# Mutating a helical minibinder against a Bacillus restriction endonuclease

The starting design was a 90-residue, three-helix minibinder modelled against a Bacillus restriction endonuclease, possibly just one domain of it.

Target sequence: MNGRQFEEFLSCLYEFFGYKTEVTKGSGDFGADLILKDNNETIIVQAKRYSNKVSLQAVQEIVAAKKYYNANHAWVVTNNYFTAPARKLADANDVLLVDRDLLIKLSAQMNRQNNQQPTNLEQSSY

Starting design: NEIKAYKIFLKMLFGYMLSLYKNRPELPLSKEEFEELIKNLEEMAENAEKRAKELLEEVGEETEDAIQLRKAAKAIRAAIKFLRSYRESQ

A model of the two together, with the target as the first chain:
């Protein structure tokens, strides 16, 4: 059931980007769960489980994996939160941290900009 | 550039959904947080379509941005279907 909906989303995503976003299973040896490729970019993703806050070790691992896969971007994704040391190390190494609140906050921010004068998202995108 | 913002958001959304699909974790969002996310995504899809219609009316012909906005809305709605199905399976 969920597999069917996920495949539908992937099909829509491909149409949006104009090419197939390749998803491959990363090697467990190098700390990347998933490798997202398009024509110009490689993004590696490590997904962390909900049981504990994600520590700086996950950031250390993805930094090494970024080098190994020659990736442009590295993300750590969790359905939980990150520790303060993890956030500090991620900032220092340009690692994107996606916690459970980020999508809610960003989607709300984007909706506010569409309902108001077009300003602030571009200023904040870094 | 509004299309760039949708590209970034959809890549993040994809990574999040992929982690759910592959790892099958318990969804940590409360019922209120989940409904807030869904409401935000629905509004985002509606705004993208509304913006695409505005561009068509302003320019008088279909633009690349209008096409991309409608495709973004379609992808967001597909993500909503997945997230609801995932929640129900919990």
């Amino acid at each position: 059931m969920n597999g069917r909906q996920f495949e539908e989303f992937l099909s829509c995503l491909y149409e949006f980007f104009g090419y197939k976003t390749e998803v491959t299973k990363g090697s467990g040896d190098f700390g990347a769960d998933l490798i997202l490729k398009d024509n110009n970019e490689t993004i590696i993703v490590q997904a962390k489980r909900y049981s504990n806050k994600v520590s700086l070790q996950a950031v250390q691992e993805i930094v090494a994996a970024k080098k190994y896969y020659n990736a442009n971007h590295a993300w750590v994704v969790t359905n939980n939160y990150f520790t303060a040391p993890a956030r500090k190390l991620a900032d220092a190494n340009d690692v994107l941290l996606v916690d459970r609140d980020l999508l809610i906050k960003l989607s709300a921010q984007m909706n506010r900009q569409n309902n108001q004068q077009p300003t602030n998202l571009e200023q904040s995108s870094y | 550039n509004e299309i760039k913002a949708y590209k970034i958001f959809l890549k993040m959304l994809f990574g999040y959904m992929l982690s759910l699909y592959k790892n099958r974790p318990e969804l940590p969002l409360s019922k209120e947080e989940f409904e807030e996310l869904i409401k935000n995504l629905e509004e985002m899809a509606e705004n993208a379509e509304k913006r695409a219609k505005e561009l068509l009316e302003e320019v008088g012909e279909e633009t690349e941005d209008a096409i991309q906005l409608r495709k973004a809305a379609k992808a967001i709605r597909a993500a909503i279907k997945f997230l609801r199905s995932y929640r129900e399976s919990q």

Helix 1 lay across a hydrophobic surface that included the target's Phe6, Phe9, Phe16 and Leu103. The following loop and helix 2 ran along target Arg100 to Asn115, while helix 3 covered target Asn2 to Phe16.

All structures and changes in binding were computed, not measured. Each mutant was compared with the parent sequence, the best design up to that point, and its mutations were kept only if it ranked better.

## Mutant 1

M12F + A72I ranked worse than the starting design. On the binder, Phe12 met target Leu96 and Leu106 as methionine had, and Ile72 stayed against target Phe16. Binder Gln68 lost its hydrogen bond to the Phe16 backbone. The added bulk found no new partners and may have crowded the fit.

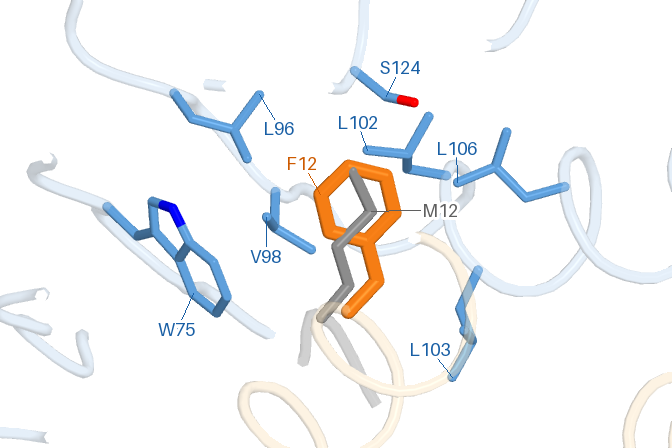
M12F beside target Trp75, Leu96 and Leu106, with the old side chain gray, the new one orange and target residues blue. The close-ups each come from a single predicted structure, whose polar contacts are dashed; the discussion ignores those that don't recur across predictions.

## Mutant 2

G15A + L29F gave a predicted gain and became the parent sequence. In helix 1, Ala15 reached target Trp75, where glycine had only grazed Val77. In the loop, Phe29 kept leucine's contact with target Arg100 and added Ile104. Better filling of either site, or alanine's preference for helices, could have helped.

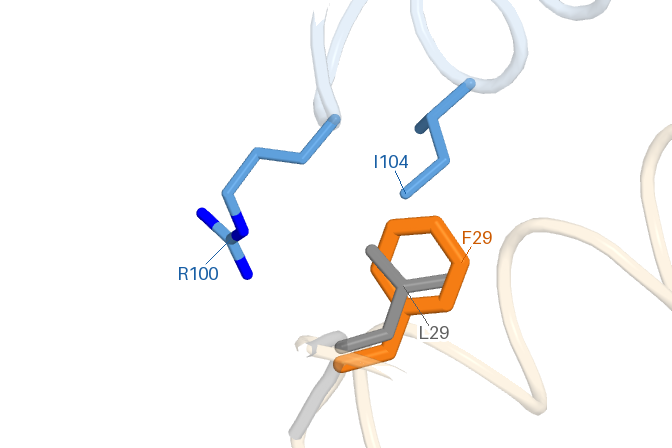
L29F with target Arg100 and Ile104.

## Mutant 3

Y6H + F14A + E43K left the ranking about level. Binder His6 still touched target Met110, and Lys43 still touched target Asn111. Binder Phe14 had spanned target Phe6, Phe9, Leu10, Leu13, Val23 and Leu36, whereas alanine retained only Phe9. The ring was apparently dispensable, unless the other mutations compensated.

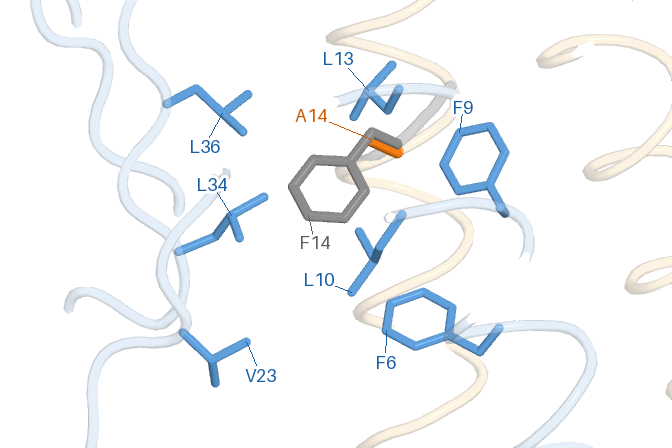
F14A among target Phe6, Phe9, Leu13, Val23 and Leu36.

## Mutant 4

With N1D + R24K + F82M, the score hardly moved. Binder positions 1 and 24 went from marginal contact to nothing steady. In helix 3, Met82 added target Met1 and Phe9 to phenylalanine's Gln5 and Phe6, but the wider reach brought no net benefit.

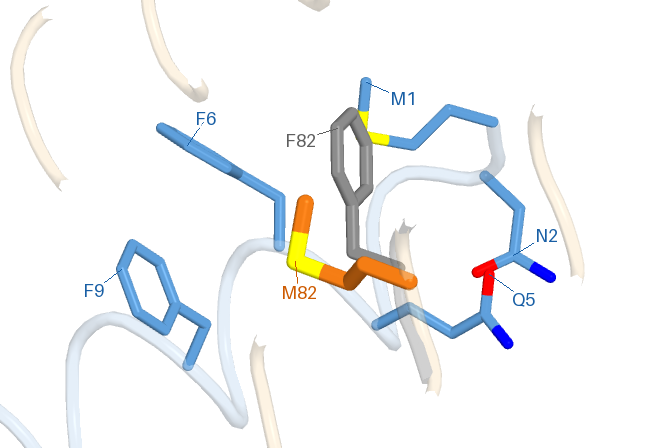
F82M near target Met1, Gln5, Phe6 and Phe9.

## Mutant 5

A15R + M44F was far inferior by the score. The complex could not be modelled with confidence, so no new contacts could be read. Binder Ala15 had sat against target Trp75, and Met44 against target Ser107 and Met110. A long charged chain at the first site or a rigid ring at the second may not have fitted.

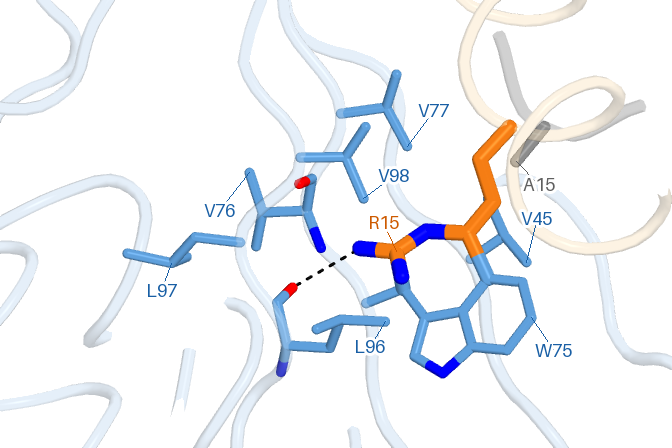
A15R with target Val45, Trp75, Val77 and Leu96.

## Mutant 6

E36M + Y86L made no appreciable predicted difference. Binder Met36 rested on target Ile104 as glutamate had, and Leu86 reached target Asn2, where tyrosine had lacked a stable partner. Extra hydrophobicity at these positions seemed to offer little.

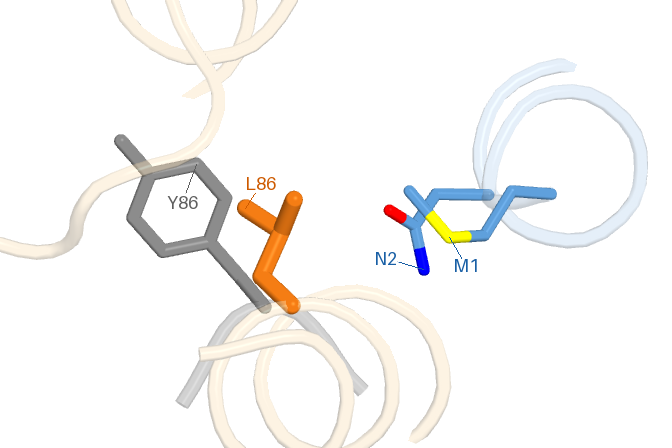
Y86L beside target Met1 and Asn2.

## Mutant 7

K7P + R24L ranked alongside the parent sequence. Binder Pro7 kept lysine's contact with target Phe16 but lost Phe17, and Leu24 had no lasting partner. Proline usually disrupts helices, but may have been tolerated this near the start of helix 1.

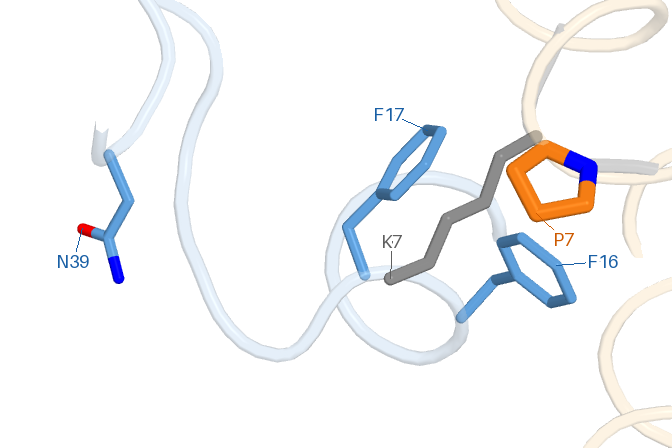
K7P near target Phe16 and Phe17.

## Mutant 8

The modelled interface was no better or worse for Y6F + L10H + E33F. Binder Phe6 added target Phe16, and His10 added target Leu13. In helix 2, Phe33 traded a salt bridge with target Arg100 for packing against Arg100 and Ile104, while binder Phe29 lost Ile104. These changes may have cancelled out.

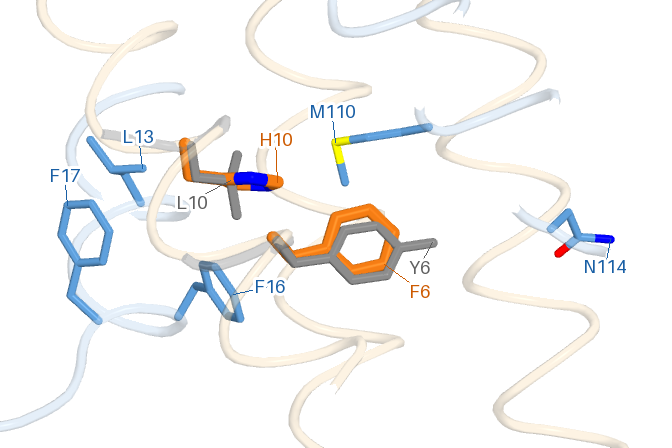
L10H and Y6F with target Leu13, Phe16, Phe17 and Met110.

## Mutant 9

F14L + A78R was superior by the score and was carried forward. Binder Leu14 kept target Phe9, Leu13 and Val23, gave up Phe6, Leu10 and Leu36, and gained Leu34. In helix 3, Arg78 added target Glu8 to alanine's Phe9 and Cys12. Arginine plausibly suited this mixed acidic and nonpolar patch, though no salt bridge appeared and neither mutation was tested alone.

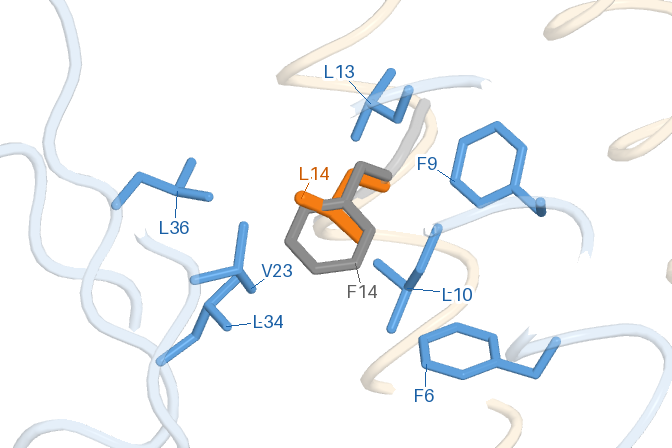
F14L among target Phe9, Leu13, Val23 and Leu34.

## Mutant 10

L37I + E43Y produced a large predicted loss. Both helix 2 positions kept their target partners: Leu103 and Ile104 for Ile37, and Asn111 for Tyr43. However, binder Glu36 lost its contact with target Ile104, and Asn40 its hydrogen bond to that residue's backbone. Isoleucine's branching near the backbone may have shifted the helix, although the tyrosine could also have been responsible.

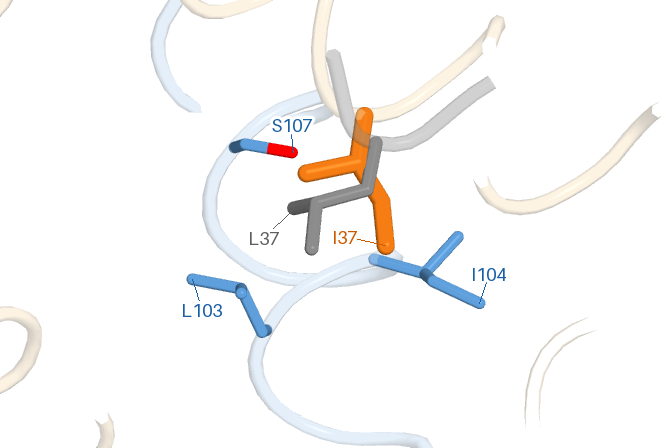
L37I beside target Leu103, Ile104 and Ser107.

## Mutant 11

With E2D + F9L, the modelled interface deteriorated sharply. Binder position 2 had no steady contact before or after. Binder Phe9 had bridged target Leu103, Leu106, Ser107 and Met110, but leucine held only Met110. Losing the ring from this largely hydrophobic site was the likelier cause.

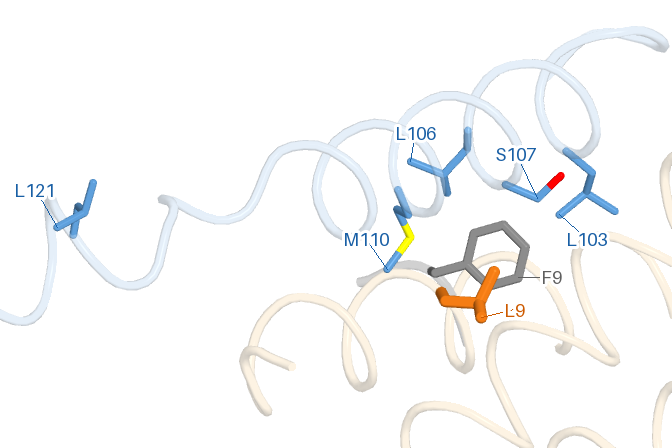
F9L with target Leu103, Leu106, Ser107 and Met110.

## Mutant 12

R24M + E36N + F82M scored much like the parent sequence. Binder position 24 remained unengaged, Asn36 largely withdrew from target Ile104, and Met82 again reached target Met1 and Phe9. A salt bridge formed between binder Arg78 and target Glu8, without an overall gain.

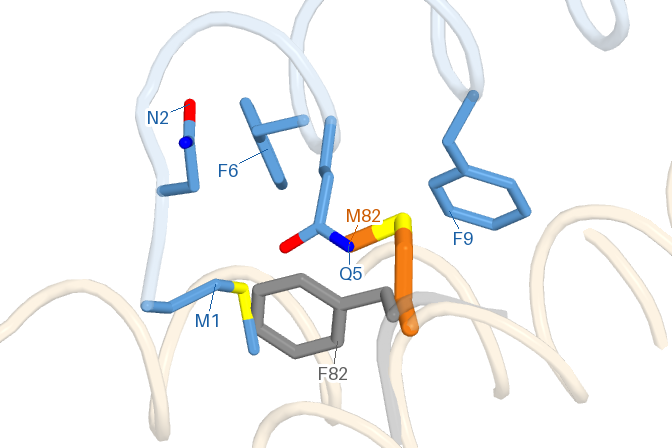
F82M with target Met1, Gln5, Phe6 and Phe9.

## Mutant 13

L13Y + F29V ranked far worse, and no reliable binding arrangement emerged. Binder Leu13 had touched target Phe9, and binder Phe29 had covered target Arg100 and Ile104. Tyrosine may have been too large or polar for the first site, or valine too short for the second.

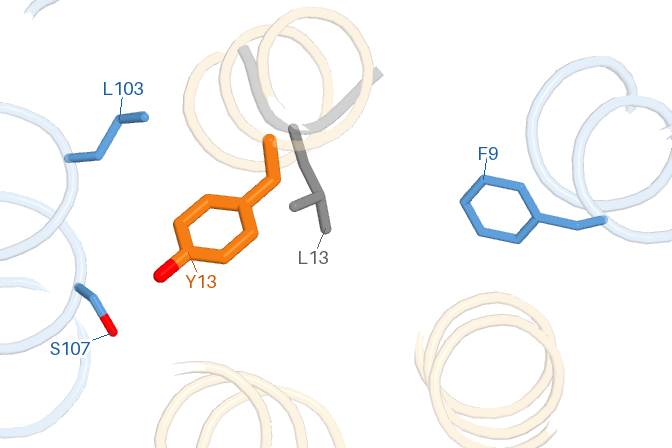
L13Y near target Phe9, Leu103 and Ser107.

## Mutant 14

S19N + Q68K gave neither a predicted gain nor a loss. Binder Asn19 exchanged serine's hydrogen bond to target Tyr50 for contact with Ala47. Binder Lys68 stayed against target Phe16 but lacked glutamine's hydrogen bond to its backbone. Neither bond appeared essential.

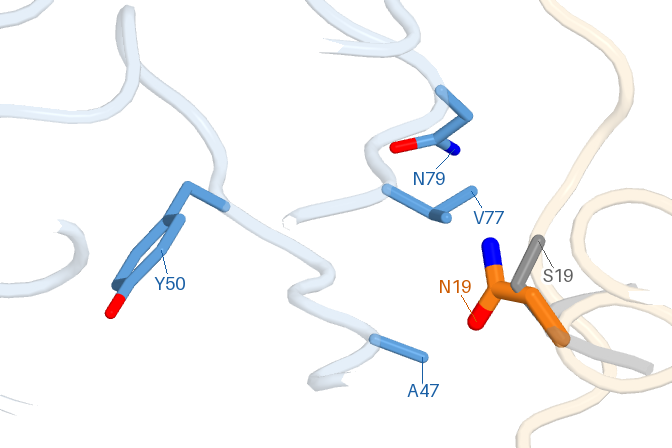
S19N among target Ala47, Tyr50, Val77 and Asn79.

## Mutant 15

F29L + A75M was inferior by the score. Binder Leu29 held target Ile104 but lost Arg100. In helix 3, Met75 extended beyond target Cys12 to Phe9, Leu13 and Phe16, while binder Leu10 and Leu13 lost their contacts with target Leu13 and Phe9, respectively. Methionine may have displaced its neighbors, and removing the loop's ring may also have hurt.

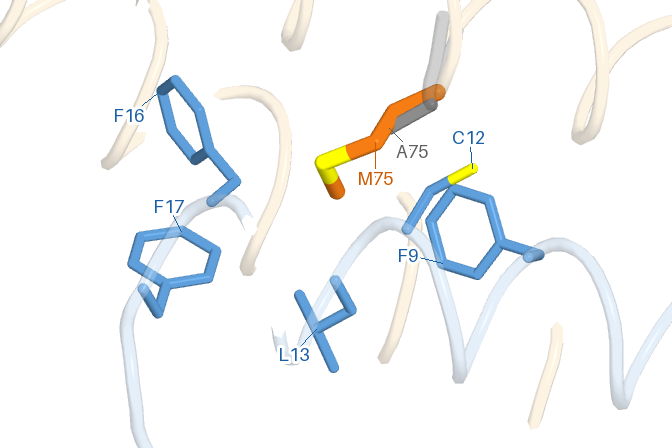
A75M with target Phe9, Cys12, Leu13 and Phe16.

## Mutant 16

The modelled interface improved with I8M + M12K, which became the parent sequence. Binder Met8 only brushed target Trp75, where isoleucine had made no steady contact. Binder Lys12 kept target Trp75 and Leu106 and swapped Leu102 for Leu96. Lysine's flexible hydrocarbon stem can pack much as methionine does, but these small changes did not clearly explain the gain.

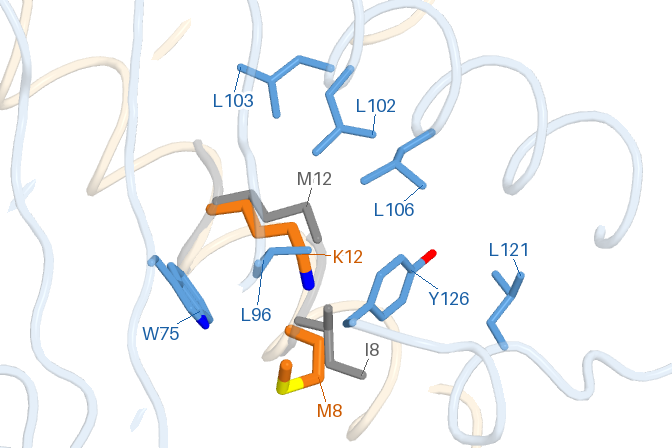
M12K and I8M near target Trp75, Leu96, Leu102 and Leu106.

## Mutant 17

S19Q + N23Y left the ranking essentially unchanged. Both binder positions had been only loosely engaged. Gln19 now lay against target Val77 and hydrogen-bonded to Asn79, while Tyr23 met target Ala47 and Arg49. Binder Ala15 lost target Val45, perhaps offsetting these additions.

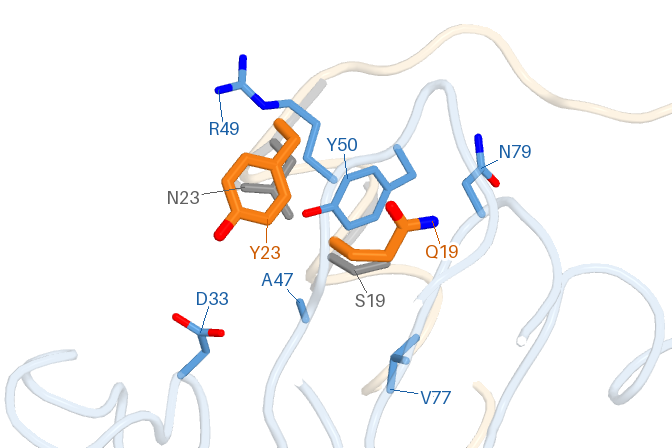
N23Y and S19Q with target Ala47, Arg49, Val77 and Asn79.

## Mutant 18

K7E + M17L + M44L ranked better and was kept. Binder Glu7 lost target Phe17 and sat near the like-charged Asp38, while Leu17 retained target Phe6 and Phe9. Binder Leu44 kept target Met110 and shifted its packing from Ser107 to Asn111. Binder Lys4 and Lys12 gained hydrogen bonds to target Tyr126 and the Ser125 backbone, respectively. These tail contacts or a snugger leucine fit may have helped, but no mutation could be credited alone.

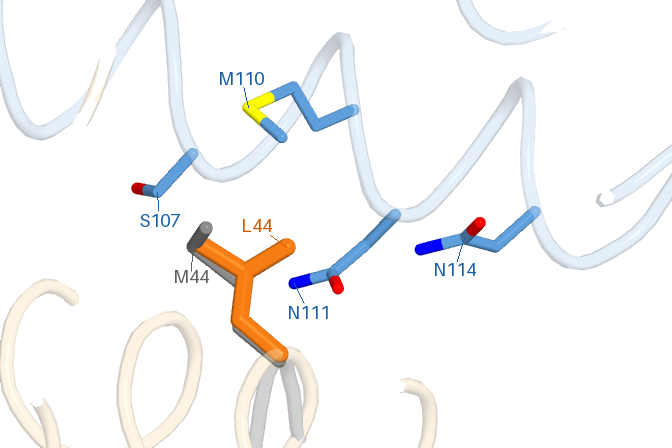
M44L beside target Ser107, Met110, Asn111 and Asn114.

## The best design

Mutant 18 was the best overall. It ranked far better than the starting design and had a confidently predicted interface, carrying K7E + I8M + M12K + F14L + G15A + M17L + L29F + M44L + A78R.

Final design: NEIKAYEMFLKKLLAYLLSLYKNRPELPFSKEEFEELIKNLEELAENAEKRAKELLEEVGEETEDAIQLRKAAKAIRRAIKFLRSYRESQ

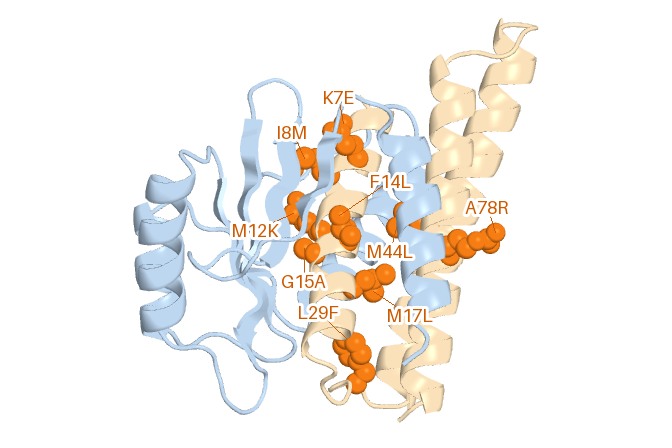
The final complex, with the target pale blue, the binder pale orange and the side chains that differ from the start as orange spheres.

## What the predictions favor

The predictions favored nonpolar side chains of the right size, with helix 1 carrying much of the interface. Binder Phe9 against target Leu103, Leu106 and Met110 had the clearest support. The best design also placed binder Leu13, Leu14 and Leu17 around target Phe9, a small Ala15 against target Trp75, and a flexible Lys12 beside target Leu96.

Beyond helix 1, the favored binder residues were an aromatic Phe29 over target Arg100 and Ile104, Leu37 against target Leu103, Leu44 against target Met110, and Arg78 near target Glu8. Binder Asn40 supplied hydrogen bonds to target Ser107 and the Ile104 backbone.

Changes to avoid in the binder included smaller residues at 9 or 29, aromatics at 12, 13, 43 or 44, arginine at 15, isoleucine at 37, and extra bulk at 72 or 75. These warnings all came from combined mutations, so some of those substitutions may be harmless alone. Binder positions 24, 36 and 82 appeared tolerant, and added contacts did not by themselves secure a predicted gain.